# Nanobody substitutions against the phage PhiH1 repressor

The target is the phage PhiH1 repressor protein from Haloarcula.

Target sequence: MAVEPPDELKLTETDFLILSVLRDGRNIPANIALDIDRARNYINQRMPYLLDYGLVEKIGPYEDSGLYELTERGRLAYEHRAEYHHDGVDFDELLDELVDED

Starting nanobody, numbered sequentially along the chain: DVQLVESGGGVVQPGGSLRLSCVASGYSISNLAVGWYRQAPGKEREKVAHIKTNGRTDYADSAKGRFTISRDESKNTVYLQMNSLRPEDTAAYYCRALRVRTGLVYWGQGTLVTVSS

Predicted complex (target, then binder):
């Protein structure tokens, strides 16, 4: 049996809202939750997935700073969010190509 | 829209070589990320080789050291040079292209490769 493909990139509406807030600058989950009117614990549950997908990164020299910033891949994911919903699109590969363009 | 036509398949003895071609039309390959996939009877389709728009390549472990993906923009064509062929390389080989900016994926019709002793 061929190696099973990795988990596909699965984004929720809340994920895109998180990305949209981080476009304005680095932020913490508590502030993001208030800004997008979502439960703080749900934002905290989504962050590990967004980190795994490479769309956000933790910022700061201190442990547990709680500060997140959008990666270039995350910025492109938000910019191209319409394509995420289109049939016949490979969104993960699209982002890989876009990141490497420069 | 984008059309992909593969050619170059055939029957070859173990240890032999084949060169597959994937001719694109309707769109420039300079804006396509192109991969070769294969599917043996009763098996799942698997990636063999891939070339990004910036020219970087990636290969499945089964292909490393034996297969080379390349492209010729003047002919709008992507190639898969297959050397040291083995019976387990027997499969239908498909060209797959992704349009940069939209992420839309296109497939060719496939070309058959048979490696038999």
């Amino acid at each position: 049996m061929a190696v099973e493909p990795p988990d596909e990139l699965k984004l929720t509406e809340t994920d895109f809202l998180i990305l949209s807030v981080l476009r304005d600058g680095r932020n913490i989950p508590a502030n993001i939750a208030l800004d997008i009117d979502r439960a703080r614990n749900y934002i905290n549950q989504r962050m590990p997935y967004l980190l795994d997908y490479g769309l956000v990164e933790k910022i700061g020299p201190y442990e547990d700073s709680g500060l997140y910033e959008l990666t270039e891949r995350g910025r492109l994911a938000y910019e191209h969010r319409a394509e995420y919903h289109h049939d016949g699109v490979d969104f993960d590969e699209l982002l890989d190509e876009l990141v490497d363009e420069d | 829209d984008v059309q992909l036509v593969e050619s170059g398949g055939g029957v070859v003895q173990p240890g032999g070589s084949l060169r597959l071609s994937c001719v694109a039309s309707g769109y420039s390959i300079s804006n396509l990320a192109v991969g070769w996939y294969r599917q043996a009877p009763g098996k799942e389709r698997e990636k063999v080789a891939h070339i990004k728009t910036n020219g970087r390549t990636d290969y499945a472990d089964s292909a490393k050291g034996r297969f080379t993906i390349s492209r010729d923009e003047s002919k709008n064509t992507v190639y898969l040079q297959m050397n040291s062929l083995r019976p387990e390389d027997t499969a239908a080989y498909y060209c797959r292209a992704l349009r940069v900016r939209t992420g839309l994926v296109y497939w060719g019709q496939g070309t058959l490769v048979t490696v038999s002793s």

Every structure and outcome here is a computed view of the interface, not a laboratory measurement.

## Design 1: L98N, V100R

The predicted interaction between the target and the L98N, V100R variant suffers badly. In the starting binder, CDR3 residue L98 rests against target D90 and E93, and V100 against target E97. The variant cannot be placed reliably on the target. Replacing two hydrophobic side chains with polar ones may remove necessary packing. The start remains the parent sequence.

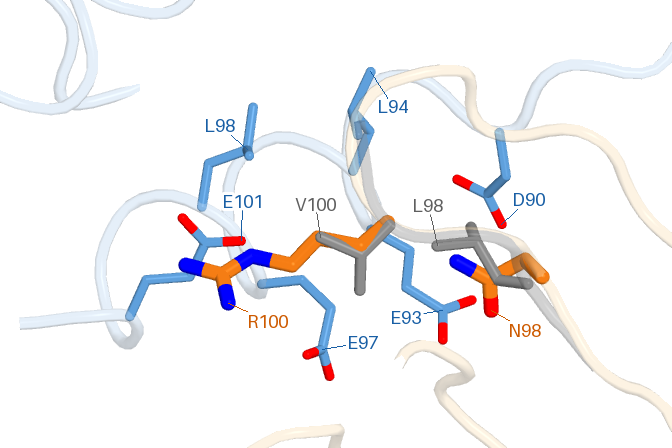
L98N and V100R are overlaid on the parent pose near target D90, E93 and E97, with old side chains gray, new ones orange and target residues blue. Throughout, dashed lines are the polar contacts of just the one model drawn; the text goes by what most predictions agree on, which may be fewer bonds.

## Design 2: K52H, T53V

The K52H, T53V variant is expected to bind more tightly than the parent sequence. In CDR2, K52 forms a salt bridge with target D100 and a hydrogen bond to the target D96 backbone. H52 instead hydrogen-bonds to target E97 and D100, still packing on E97. V53 loses threonine's side-chain bond to E97 but keeps the backbone one, and binder L98 gains packing on target L94. Histidine may fit this acidic patch better, although its effect cannot be separated from valine's. Both substitutions carry forward.

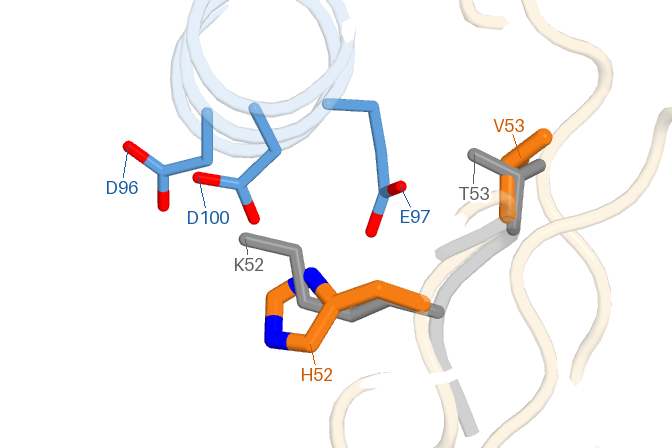
K52H and T53V are shown with target D96, E97 and D100.

## Design 3: N31D, R99L

Grafting N31D and R99L onto the parent sequence improves its predicted grip. Position 31 in CDR1 makes no lasting contact before or after. In CDR3, R99 grazes target L94, whereas L99 has no steady partner, and binder R101 loses its salt bridge to target E101. These contacts do not explain the gain. Both substitutions are kept.

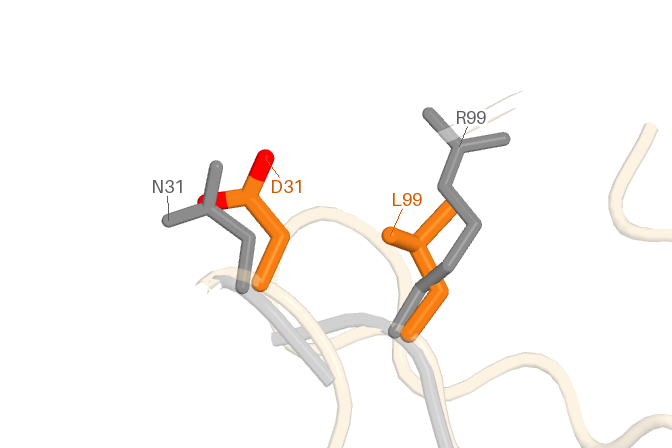
R99L and N31D are shown, with no target residue close enough to draw.

## Design 4: A33P, N54D

For A33P with N54D, the computed call is much worse. In CDR1, P33 packs on target E97 as alanine does, while D54 in CDR2 loses asparagine's hydrogen bond to the target D100 backbone. Proline may strain the binder's backbone, or aspartate may be unwelcome beside an acidic surface. Neither is kept.

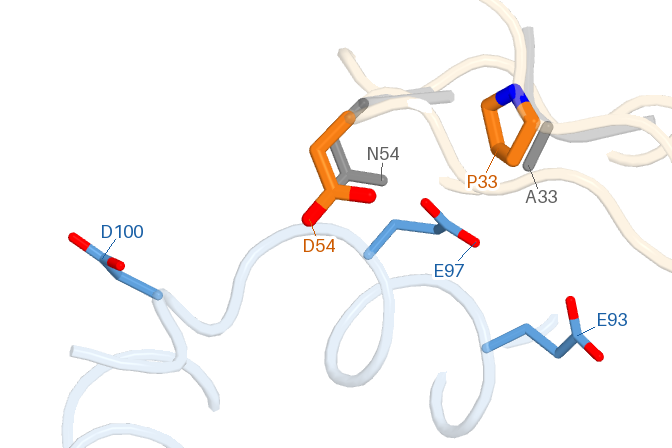
A33P and N54D are shown with target E93, E97 and D100.

## Design 5: V53P, R96K

Introducing V53P and R96K is predicted to lower binding. K96 in CDR3 preserves arginine's salt bridges to target D90 and E93. P53 only brushes target E97, losing the backbone hydrogen bond, though binder H52 gains packing on target D100. Proline's lack of an amide hydrogen is a plausible cause, but lysine may contribute. The parent sequence stands.

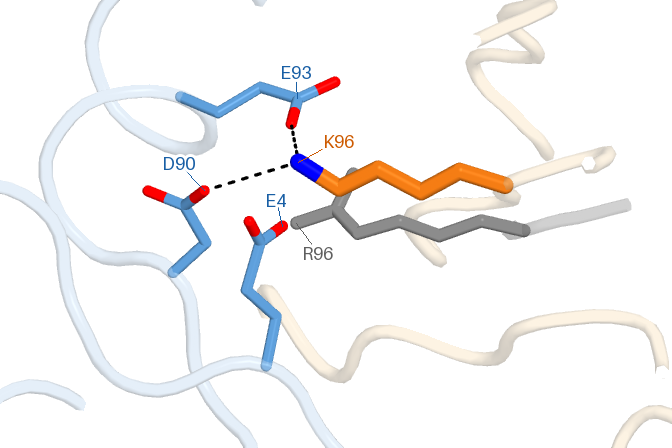
R96K is shown with target E4, D90 and E93.

## Design 6: G103A, V105R

Against this target, G103A with V105R is modelled as strongly unfavorable. In the parent sequence, CDR3 residues G103 and V105 bond backbone to backbone with target D90 and G88 respectively, and V105 also packs on D90. The variant has no dependable pose. Extra bulk at either position could prevent the chains from approaching closely. Both substitutions are dropped.

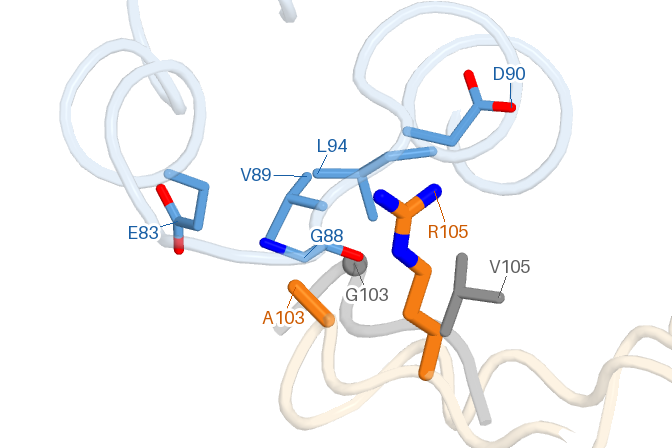
V105R and G103A are shown with target G88, V89 and D90.

## Design 7: G103L

The modelled interaction suffers severely with G103L alone. Glycine's backbone bond to target D90 gives way to an uncertain placement of the whole binder. This isolates position 103, which may need glycine's small size or its unusual backbone freedom. G103 stays.

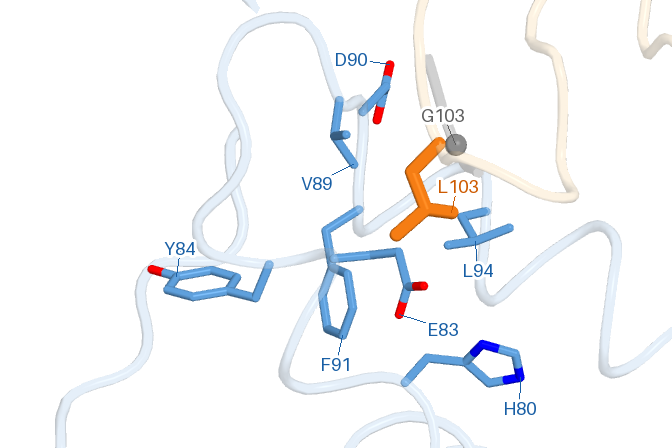
G103L is overlaid on the parent pose among target residues including V89, D90, F91 and L94.

## Design 8: L98F

The L98F variant is expected to bind far less tightly than the parent sequence. Binder L98 nestles against target E93 and L94, while the phenylalanine variant finds no convincing pose. Hydrophobicity alone seems insufficient, and a rigid ring may not fit against this helix. Leucine stays.

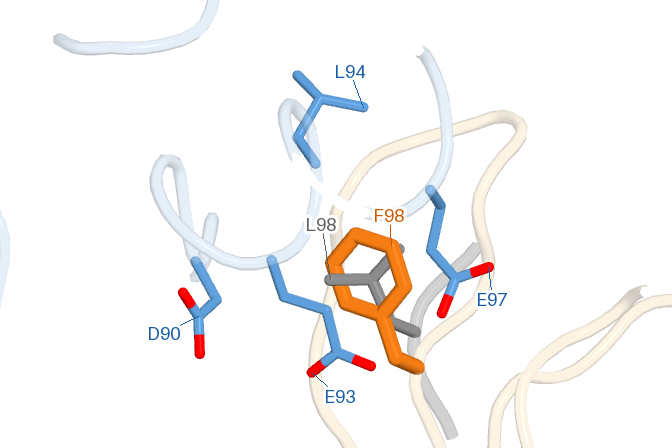
L98F is shown with target D90, E93, L94 and E97.

## Design 9: V53T, L98M

Grafting V53T and L98M onto the parent sequence greatly loosens its predicted grip. T53 recovers its side-chain hydrogen bond to target E97. M98 keeps leucine's packing on target E93 and L94 and also reaches E97. The contacts look richer and leave the decline unexplained. Neither substitution carries forward.

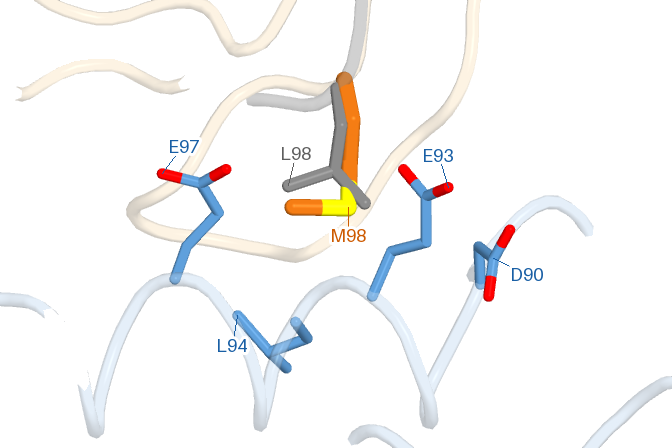
L98M is shown with target D90, E93, L94 and E97.

## Design 10: G103Y

For G103Y, the computed call is much worse. The parent's backbone bond from G103 to target D90 cannot be confirmed in the variant, whose position on the target is unresolved. As with leucine, there may be no room for the side chain. The parent sequence is retained.

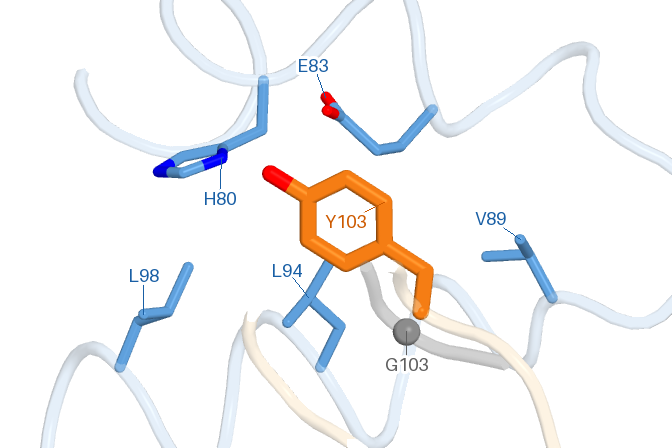
G103Y is overlaid on the parent pose near target H80, E83, V89 and L94.

## Design 11: R101P

Introducing R101P is predicted to raise binding. Binder R101 has no steady partner in the parent sequence, whereas P101 lightly touches target H80, E83 and L94. Neighboring binder V100 gains packing on L94. Proline may hold CDR3 in a shape that brings valine onto this hydrophobic spot. R101P joins the parent sequence.

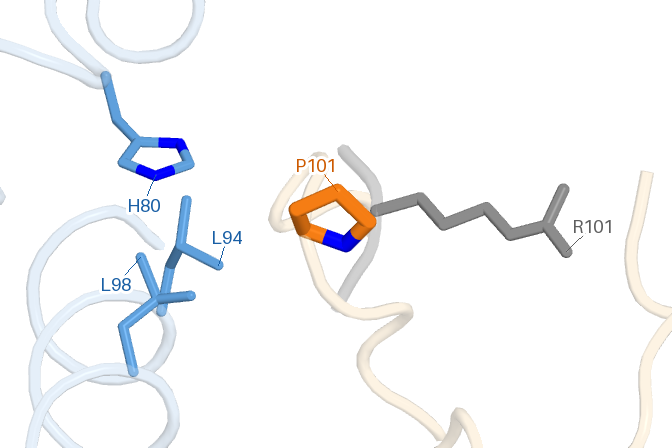
R101P is shown with target H80, L94 and L98.

## Design 12: N54D

Against this target, N54D has essentially no predicted effect. N54 now only skims target D100 and E101, and D54 makes no lasting contact. Binder R56 switches its salt bridge from target D100 to E101, perhaps an even exchange. This points toward A33P as the problem in design 4, although N54 makes a hydrogen bond in that earlier parent. N54D is not adopted.

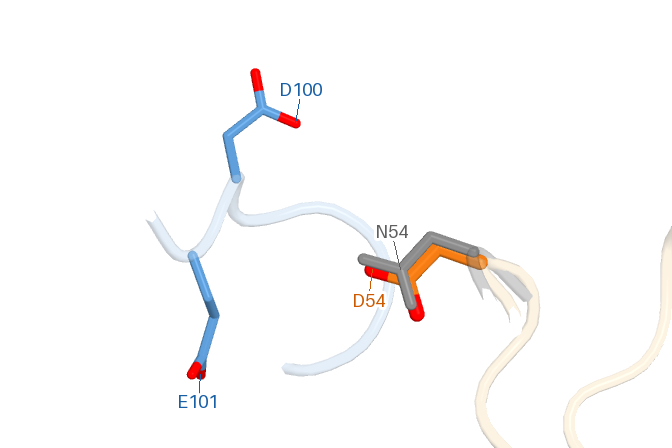
N54D is shown with target D100 and E101.

## Design 13: R96H, P101Y

The predicted interaction between the target and the R96H, P101Y variant suffers. H96 trades arginine's salt bridges to target D90 and E93 for a faint touch on E93. Y101 loses proline's light contacts, and binder V100 comes away from target L94 and E97. The shorter, mostly neutral histidine and the lost packing could both matter. Neither substitution is kept.

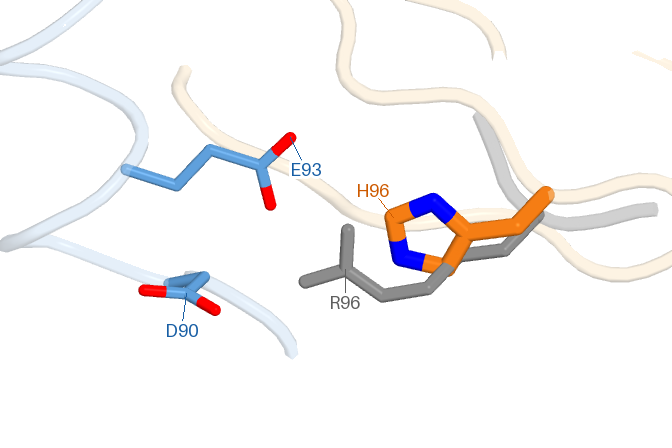
R96H is shown with target D90 and E93.

## Design 14: R56E, P101K

The R56E, P101K variant is expected to bind much less tightly than the parent sequence. Reversing the charge at CDR2 position 56 removes the salt bridge to target D100, and K101 holds none of proline's contacts. The binder shifts, and its V100 leaves target L94. Charge repulsion and a more flexible CDR3 are both plausible causes. The pair is discarded.

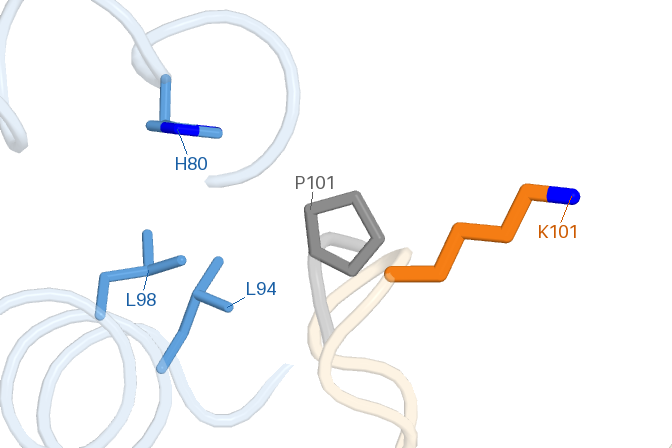
P101K is shown with target H80, L94 and L98.

## Design 15: G103Y

Grafting G103Y onto the parent sequence, which now contains P101, sharply loosens its modelled grip. Glycine bonds to the target D90 backbone, while tyrosine again yields no trustworthy pose. The nearby proline apparently does not relax the need for glycine, which stays.

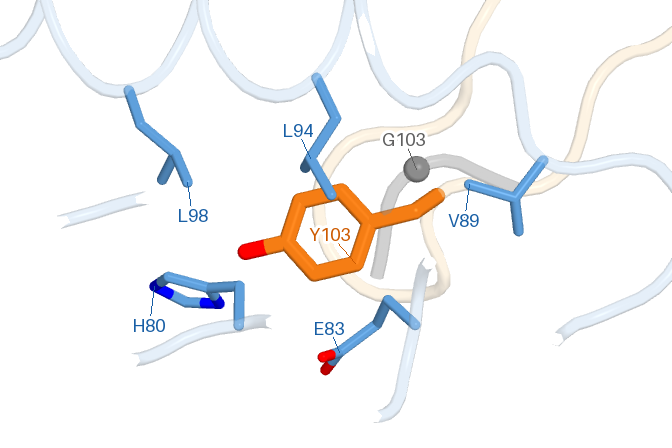
G103Y is shown with target H80, E83, V89, L94 and L98.

## Design 16: L98W, P101M

For L98W with P101M, the computed call is much worse. In the parent sequence, L98 packs against target D90, E93 and L94, and P101 grazes target H80, E83 and L94. The variant has no well-defined placement. Tryptophan may crowd the helix, as suspected for phenylalanine, and losing proline may add to the cost. Both are dropped.

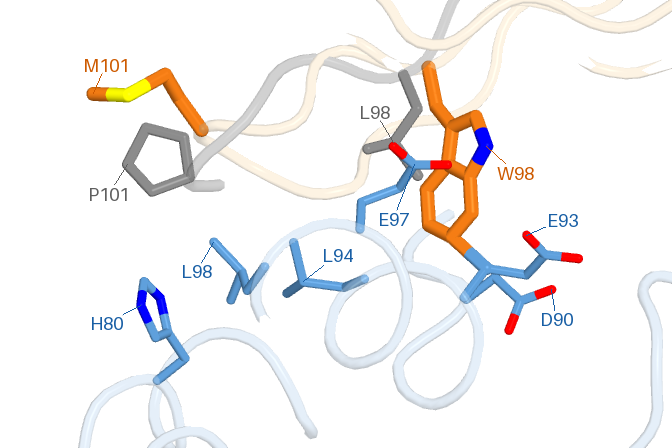
L98W and P101M are shown with target H80, D90, E93, L94 and E97.

## Design 17: L104Q

Introducing L104Q is predicted to leave binding about the same. In CDR3, L104 leans on target V89, whereas Q104 packs on target G88 and hydrogen-bonds to its backbone. The new contacts may offset the lost hydrophobic one. The parent sequence keeps leucine.

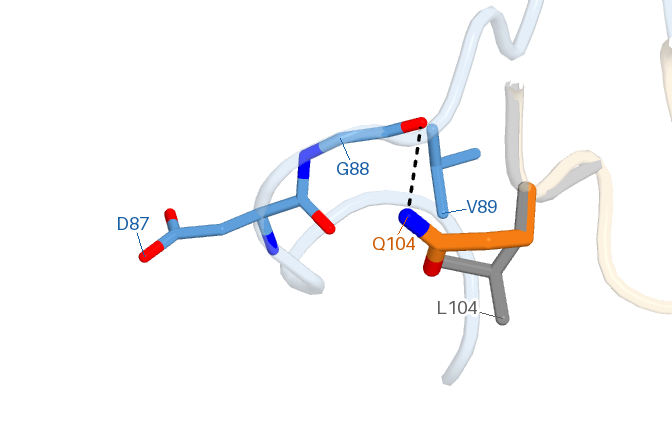
L104Q is shown with target D87, G88 and V89.

## Design 18: V53K, G103Q

Against this target, V53K with G103Q is modelled as strongly unfavorable. Binder V53 and G103 make backbone hydrogen bonds to target E97 and D90 respectively, but the variant cannot be positioned with confidence. This matches every other replacement of G103, though a cost from lysine cannot be excluded. Neither is kept.

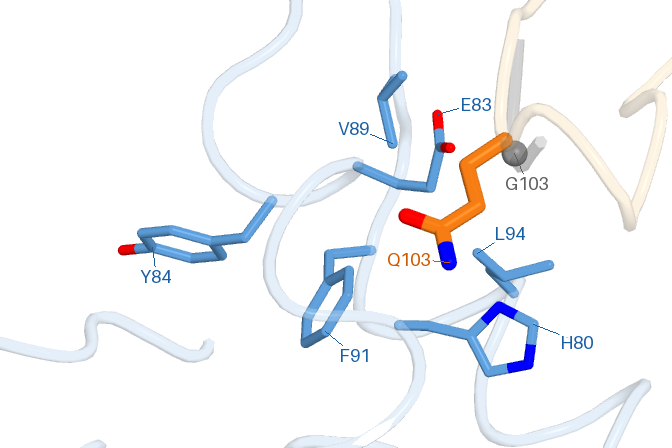
G103Q is overlaid on the parent pose near target H80, E83, Y84, V89, F91 and L94.

## Final sequence: N31D, K52H, T53V, R99L, R101P

Design 11 is the best overall. It is predicted to bind far better than the start, with moderate confidence in its modelled interface.

Final sequence: DVQLVESGGGVVQPGGSLRLSCVASGYSISDLAVGWYRQAPGKEREKVAHIHVNGRTDYADSAKGRFTISRDESKNTVYLQMNSLRPEDTAAYYCRALLVPTGLVYWGQGTLVTVSS

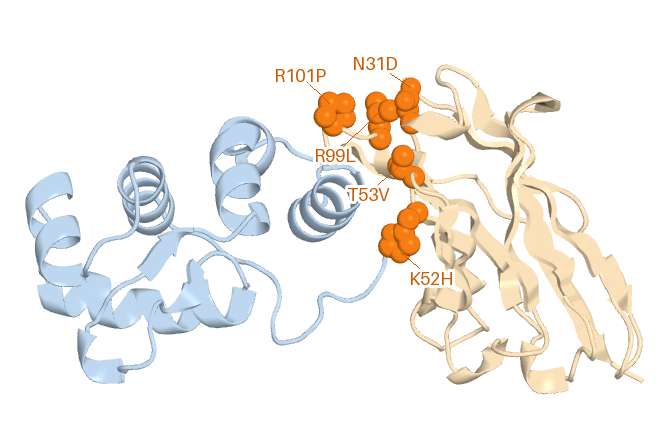
The final complex has the target in pale blue and the binder in pale orange, with side chains that differ from the start as orange spheres.

## What the target wants

The predictions favor positive charges and hydrogen-bond donors facing the target's acidic surface. Binder R96 pairs with target D90 and E93, and binder R56 with target D100. Binder H50, H52 and the V53 backbone hydrogen-bond to target E97, against which the binder's small A33 also packs.

In CDR3, they favor compact aliphatic side chains, L98 and V100, against target L94 and its acidic neighbors, followed by proline at 101. Binder G103 and V105 pair backbones with the target's G88 to D90 loop. Binder position 104 accepts leucine or glutamine, and 54 accepts asparagine or aspartate. Binder D31 and L99 are favored as a pair, without an evident contact to explain it.

The clearest things to avoid are replacing binder G103 and placing an aromatic ring at 98. With less certainty, because the substitutions come in pairs, the predictions also disfavor other replacements of L98 or P101, proline at 33 or 53, arginine at 100 or 105, and giving up R56 or R96.